# Mutating a minibinder against a clam L-xylulose reductase-like protein

A lone phenylalanine, carried on a helix, stands out in this site on the L-xylulose reductase-like protein of Mercenaria mercenaria. The site also takes in other helices, several loops and a β-strand.

Target sequence: MEVPKDYLDKIVGANLFGTINAIQIIGSKMIAAKRPGSIVNVSSLVSLQAIPEYLPYTVTKCGVDMVTKQFALELGSRNIRVNSINPTLVLTENIKNFLASGDTRDKTFIERTPLQRAAEVREIVNPILYLLSDYSSMVSGTTNVIDGGLMSSIWLKW

Starting minibinder, 84 residues: RPLPYPEERREVLEEFGRRSDGLTIFLDALPPDPDDPDPDRPRLRLVIFLSDLDIFAEVAAEVAEERIELGVTEARFIYDDDDN

This is the structural model for those sequences.
């Protein structure tokens, strides 16, 4: 198995370095201004579960989860919370197109999900809004799986 | 479905790579507005950083549309090639 360096650099740059850069730039402004806040990183279900052919995406999202924990630790005394969400397959327009094209990988995700469907965009947005708001004022350093029950069991179709 | 042959596999990996995402969303308090007669009125800012949009662009857009529910006075998008 070979992963071209340019491809690897793009995914690591976007998913991992981009997250670190965003927090360093914006978080440093929050710290300098002594402003409280909340940060939500978008990770993925695949930070917790390896899937064939998803390297380096899986590894970069695992890194995002650790970035969440590390910055939650370091920013907590400044009243800045840091959390990540870990969504499953989300019904964006691109995913709807893949399902219509007969892509079997996405169908397998749905078939193995206890709720028997992909997540709607709103179902990812709402947890983000909760984590940004004061309703979650004691929630920090967490990874929040939003997967319709997919990861909570070994579901076997007998 | 079995993996494609080596050249087709490269194309699949490159297409998946272009759909990578780095999405981080910030909500913080701004300094008081000097023109606001209530110096204690809170001002909130929503900042959304995106490094690749295809996978979660719709999520980011909908979070930005909910800024009224968060009590946000302004929202900004920052793309990875704008500030890095």
């Amino acid at each position: 198995m070979e992963v071209p360096k340019d491809y690897l650099d793009k995914i690591v740059g976007a998913n991992l370095f981009g997250t670190i850069n965003a927090i360093q730039i914006i978080g440093s402004k929050m710290i300098a201004a002594k402003r409280p806040g909340s940060i939500v990183n978008v990770s993925s279900l695949v930070s917790l579960q390896a899937i064939p052919e998803y390297l380096p995406y899986t590894v970069t999202k695992c890194g995002v989860d650790m970035v969440t924990k590390q910055f939650a630790l370091e920013l907590g005394s400044r009243n800045i919370r840091v959390n990540s969400i870990n969504p499953t397959l989300v019904l964006t327009e691109n995913i709807k197109n893949f399902l219509a094209s007969g892509d079997t990988r996405d169908k397998t995700f749905i078939e193995r999900t206890p709720l028997q469907r992909a997540a709607e965009v709103r179902e990812i947005v709402n947890p983000i809004l909760y984590l940004l708001s004061d309703y979650s004022s004691m929630v920090s350093g967490t990874t929040n799986v939003i997967d319709g029950g997919l990861m909570s069991s070994i579901w076997l179709k007998w | 479905r079995p993996l494609p042959y080596p050249e087709e596999r490269r194309e699949v990996l490159e297409e998946f790579g272009r759909r990578s995402d780095g999405l981080t969303i910030f909500l913080d308090a701004l300094p008081p507005d000097p023109d606001d007669p209530d110096p204690d009125r809170p001002r909130l800012r929503l900042v959304i950083f995106l490094s690749d949009l295809d996978i979660f662009a719709e999520v980011a857009a909908e979070v930005a549309e909910e800024r009224i529910e968060l009590g946000v006075t302004e929202a900004r998008f920052i793309y990875d090639d704008d500030d890095n």

All structures and binding effects described here are computed predictions, not measurements. Each trial mutates the parent, meaning the best design so far, and is judged against it.

## Trial 1: E58G

Binder Glu58 lies in helix 2, with unknown contacts because the starting design cannot be placed reliably on the target. Predicted affinity falls with glycine. The variant's placement is also uncertain, so contacts offer no explanation, though glycine may destabilize the helix.

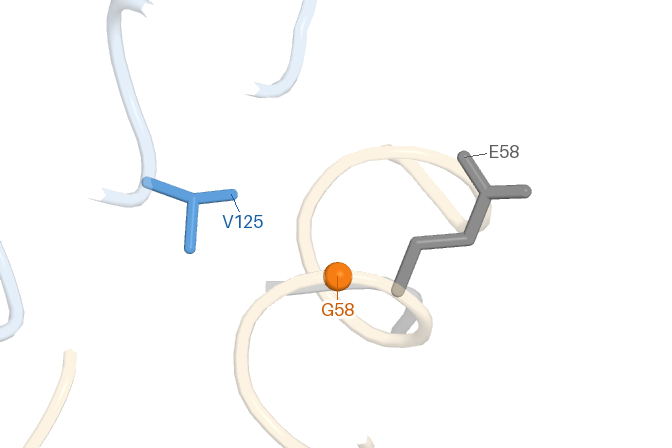
E58G near target Val125, with the parent laid onto the variant's pose (in close-ups, old side chains are gray, new ones orange and target residues blue). Here and below, any dashes link polar atoms that lie close in one sampled model; the description keeps to bonds found in a majority of the models.

## Trial 2: D28E

Binder Asp28, in strand 1, likewise has no assignable partners. The variant scores above the starting design and becomes the parent. It adopts a well-defined pose, with Glu28 resting against target Met30 and forming a salt bridge to target Arg35. The extra methylene probably gives the carboxylate the reach it needs.

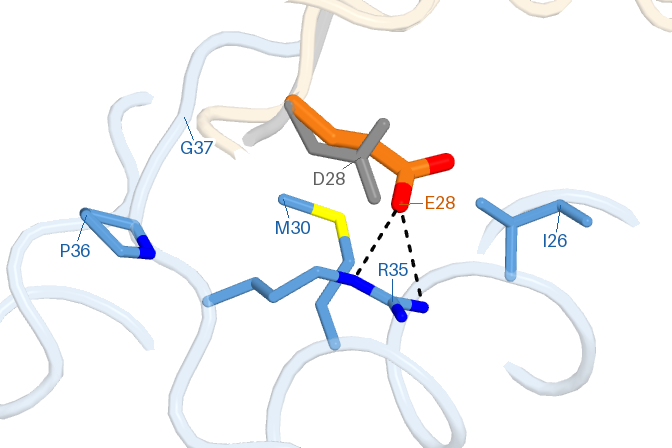
D28E with target Ile26, Met30, Arg35, Pro36 and Gly37.

## Trial 3: L46F

Leu46, in the binder's strand 2, only grazes target Leu132. Predicted affinity falls sharply, and the parent stays. The variant has no dependable pose, perhaps because the rigid aromatic ring is too bulky for the space leucine occupies.

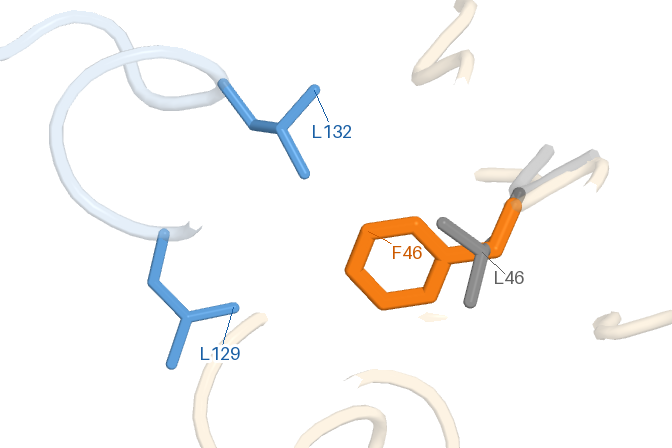
L46F with target Leu129 and Leu132.

## Trial 4: G22P/E28D/A29S

The binder's loop residue Gly22 brushes target Ala14 and Asn15. In strand 1, Glu28 engages target Met30 and Arg35, while Ala29 lies against target Pro36 and shares a backbone hydrogen bond with it.

The modelled interface deteriorates badly, leaving no reliable placement. Undoing the gain of trial 2 is a plausible cause, although the other mutations may contribute.

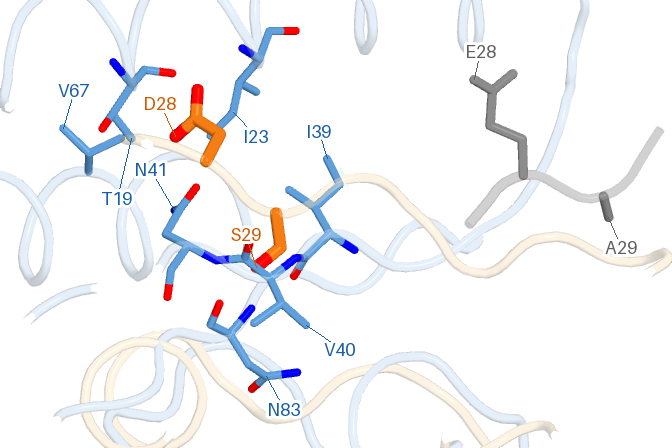
E28D/A29S, with the variant laid onto the parent's pose and target residues including Thr19, Ile23, Ile39 and Asn41.

## Trial 5: R18M/E28K

Binder Arg18, in helix 1, leans on target Tyr7 and Ile11, and binder Glu28 pairs with target Arg35. This variant is expected to be a much weaker binder. Its contacts cannot be assigned, but lysine would put a positive charge beside Arg35, plausibly replacing attraction with repulsion. The methionine's effect cannot be separated out.

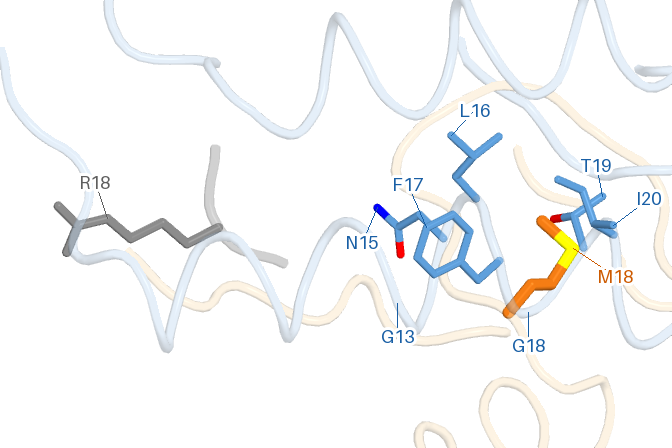
R18M, with the variant laid onto the parent's pose near target Gly13 and Asn15 through Ile20.

## Trial 6: R19N/L30H/E62M

In the binder's loops, Arg19 hydrogen-bonds through its backbone to target Asn15, and Leu30 skims target Arg35. Glu62, in helix 2, sits against target Val121 and Val125.

The combination scores far below the parent and loses its defined pose. With three separate contact points altered, the cause is unclear.

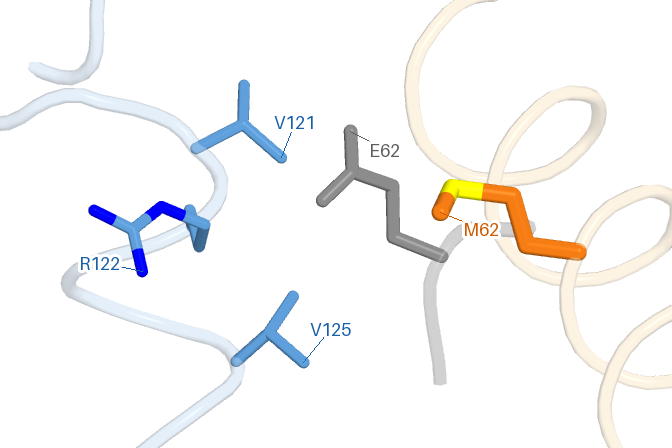
E62M, with the variant laid onto the parent's pose beside target Val121, Arg122 and Val125.

## Trial 7: G22P/E66Y

Binder Gly22 lightly touches target Ala14 and Asn15, while Glu66, in helix 2, rests on target Leu129. Predicted affinity rises, and both mutations are carried forward.

Pro22 now sits against target Ala14. Tyr66 covers target Val125 and Leu129 and hydrogen-bonds to target Arg122. A ring with a polar tip seems suited to this hydrophobic patch bordered by a charge, and proline may stiffen the loop, but this trial cannot divide the credit.

Elsewhere, binder Asp21 gains a backbone hydrogen bond to target Lys61, and binder Phe49 moves from target Ile25 to Gly18. Binder Thr24 and Ser51 lose contacts with target Ala22 and Ala14, respectively.

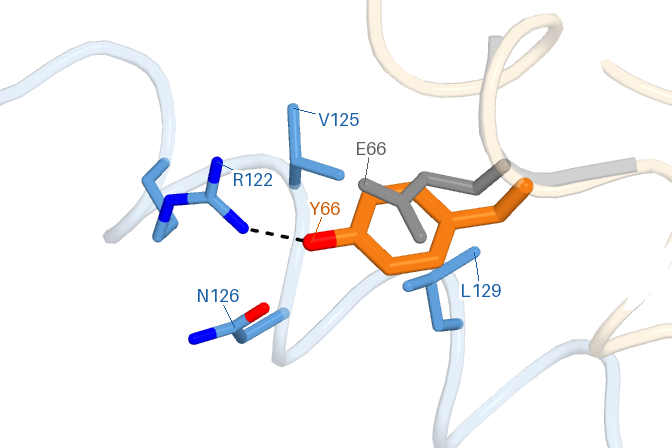
E66Y with target Arg122, Val125, Asn126 and Leu129.

## Trial 8: Y66E

Binder Tyr66, which contacts target Arg122, Val125 and Leu129, returns to glutamate. Predicted affinity falls steeply, and the pose becomes uncertain. This single mutation shows that the parent depends on its tyrosine, probably for hydrophobic coverage. Pro22 does not sustain the gain alone.

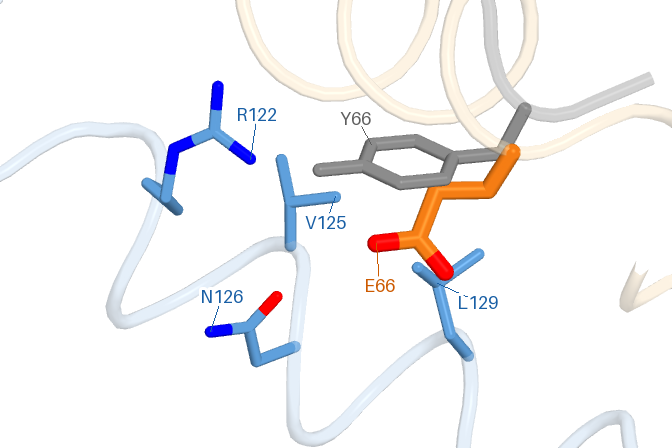
Y66E, with the variant laid onto the parent's pose beside target Arg122, Val125, Asn126 and Leu129.

## Trial 9: L3F/R18E/E62K

The binder's loop residue Leu3 grazes target Arg105, and its Arg18 lies against target Tyr7. Binder Glu62 contacts target Val121 and Val125 and forms a salt bridge with Arg122.

The variant scores far below the parent. Its pose shifts, Phe3 and Glu18 find no lasting partners, and Lys62 keeps only Val125. Charge reversal beside Arg122 is a likely contributor.

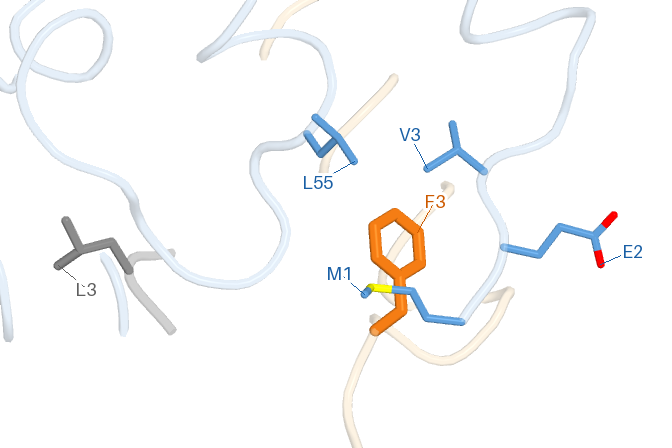
L3F, with the parent laid onto the variant's pose near target Met1, Glu2, Val3 and Leu55.

## Trial 10: E28L/E58H

Binder Glu28 engages target Met30 and Arg35. Binder Glu58 lies against target Thr92 and Glu93, hydrogen-bonding to the latter's backbone despite their like charges.

Together these mutations are expected to hurt greatly, and no clear pose emerges. Leucine cannot form the Arg35 salt bridge, which may outweigh any relief of repulsion at position 58. Histidine could also fit poorly.

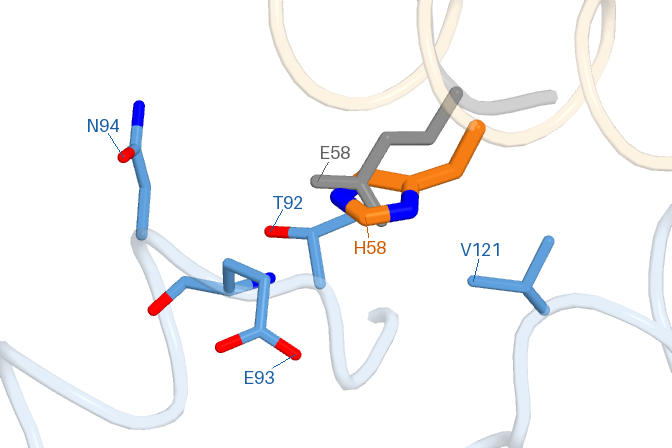
E58H with target Thr92, Glu93, Asn94 and Val121.

## Trial 11: P4N/E62R

Binder Pro4, in helix 1, has no persistent target contact, whereas Glu62 pairs with target Arg122 beside Val121 and Val125. The modelled interface deteriorates severely, and placement is unreliable. As in trial 9, a positive side chain near Arg122 is the natural suspect, though losing the proline might affect the binder's fold.

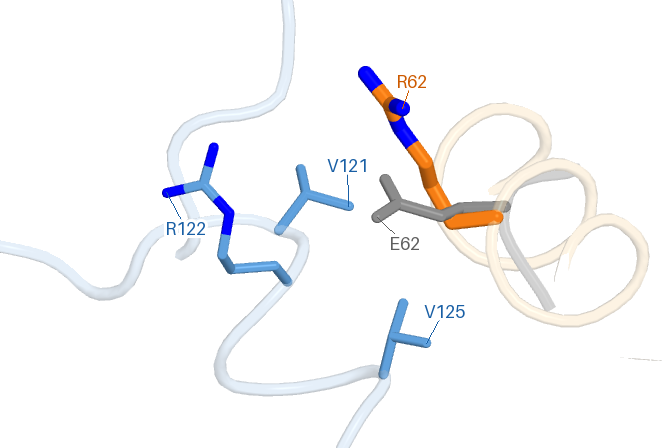
E62R with target Val121, Arg122 and Val125.

## Trial 12: Y66E/R67M/D80F

Binder Tyr66 contacts target Arg122, Val125 and Leu129, while its helix 2 neighbor Arg67 has no regular partner on the target. Asp80, in a binder loop, just reaches target Gly13 and Ala14.

This variant is expected to be a stronger binder and becomes the parent. Glu66 and Met67 both rest on target Leu129, which binder Leu70 no longer contacts. Phe80 lies across target Gly13, Ala14 and Gly18, small residues that can leave room for a flat ring.

Since Y66E alone is strongly unfavorable, Met67, Phe80 or both apparently more than compensate, probably through new hydrophobic packing.

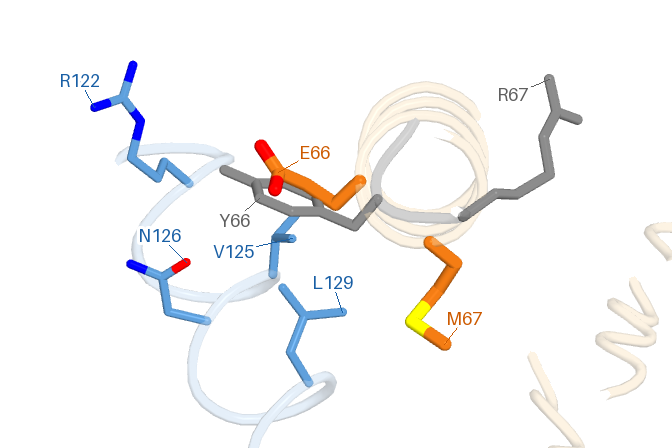
Y66E/R67M with target Arg122, Val125, Asn126 and Leu129.

## Trial 13: E14Q/R19V

Binder Glu14, in helix 1, brushes target Tyr7, and the binder's loop residue Arg19 skims target Ile11 and Asn15. Predicted affinity is essentially unchanged, so the parent stays.

Gln14 makes no lasting contact, and Val19 only grazes target Tyr7, Ile11, Asn15 and Tyr57. Both side chains seem peripheral in this parent.

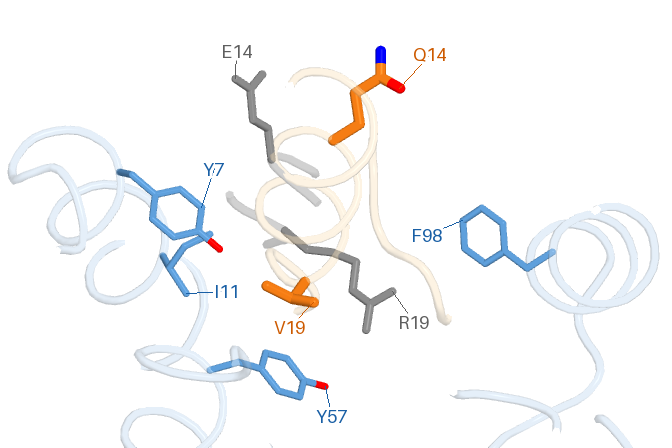
E14Q/R19V with target Tyr7, Ile11, Tyr57 and Phe98.

## Trial 14: V12Y/R18N

In binder helix 1, Val12 meets target Phe98, the site's lone phenylalanine. Binder Arg18 rests on target Tyr7, close to the like charge of target Lys10. The variant scores about level with the parent and is not kept.

Tyr12 retains the Phe98 contact. Asn18 touches target Tyr7 and Tyr54, bonds through its backbone to Tyr7, and hydrogen-bonds to the backbones of target Glu53, Leu55 and Tyr57. Binder Arg19 gains contacts with target Asn15 and Tyr57, while binder Asp21 loses a hydrogen bond to Asn15. The new bonds may merely offset that loss and the cost of shedding water.

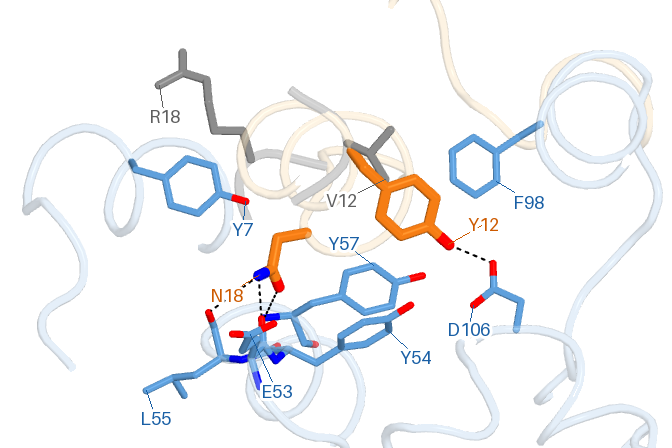
V12Y/R18N, with the parent laid onto the variant's pose and target residues including Tyr7, Tyr54, Tyr57 and Phe98.

## Trial 15: F16I/R18L/L27G

In binder helix 1, Phe16 meets target Phe98 and Arg18 meets target Tyr7. Leu27, in strand 1, shares a backbone hydrogen bond with target Ser38 and rests against target Leu132.

Predicted affinity falls a long way. Ile16 contacts Tyr7 instead of Phe98, Leu18 only brushes target Tyr7 and Ile11, and Gly27 keeps the backbone bond but loses Leu132. Lost packing and a more flexible strand probably outweigh gains elsewhere, such as binder Val47 reaching target Ile26.

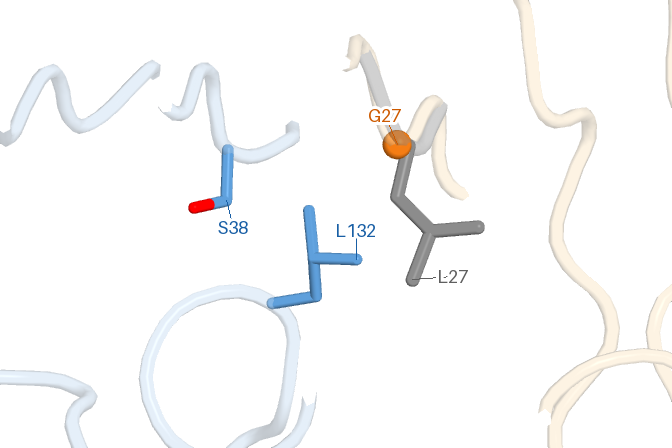
L27G with target Ser38 and Leu132.

## The best design

The trial 12 design is best overall, scoring far above the start with a confidently predicted interface. It carries G22P/D28E/R67M/D80F, with position 66 back at its original glutamate.

Final sequence: RPLPYPEERREVLEEFGRRSDPLTIFLEALPPDPDDPDPDRPRLRLVIFLSDLDIFAEVAAEVAEEMIELGVTEARFIYFDDDN

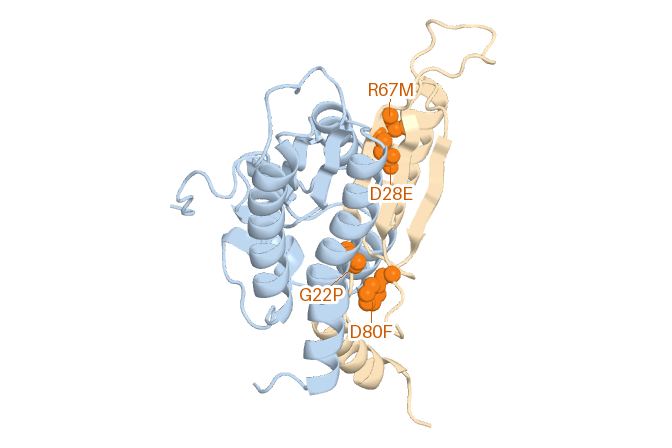
The whole final complex, with the target pale blue, the binder pale orange and side chains that differ from the start as orange spheres.

## What this target wants from a binder

The predictions favor a binder strand that pairs with the target's: the backbones of binder Leu23, Ile25, Leu27 and Ala29 bond to target Val42, Val40, Ser38 and Pro36, respectively. Acidic residues flank this pairing, with binder Asp21 meeting target Lys61 and binder Glu28 meeting target Arg35. At position 28, glutamate is preferred to the shorter aspartate.

Around the strand, the models favor nonpolar packing. Binder Val12 and Phe16 meet target Phe98, while binder Phe26, Phe49 and Phe80 cover the target helix from Gly13 to Ile26. Binder Val59, Val63 and Met67 cover target Ile124, Val125, Ile128 and Leu129, and Tyr66 offers another way to reach that patch.

The predictions argue against phenylalanine at binder position 46 and, from the starting design only, glycine at 58. Combined mutations also suggest avoiding positive charge at 28 or 62, and trimming Phe16 and Leu27 together. Positions 14 and 19 appear more tolerant, and extra hydrogen bonds around position 18 need not raise predicted affinity.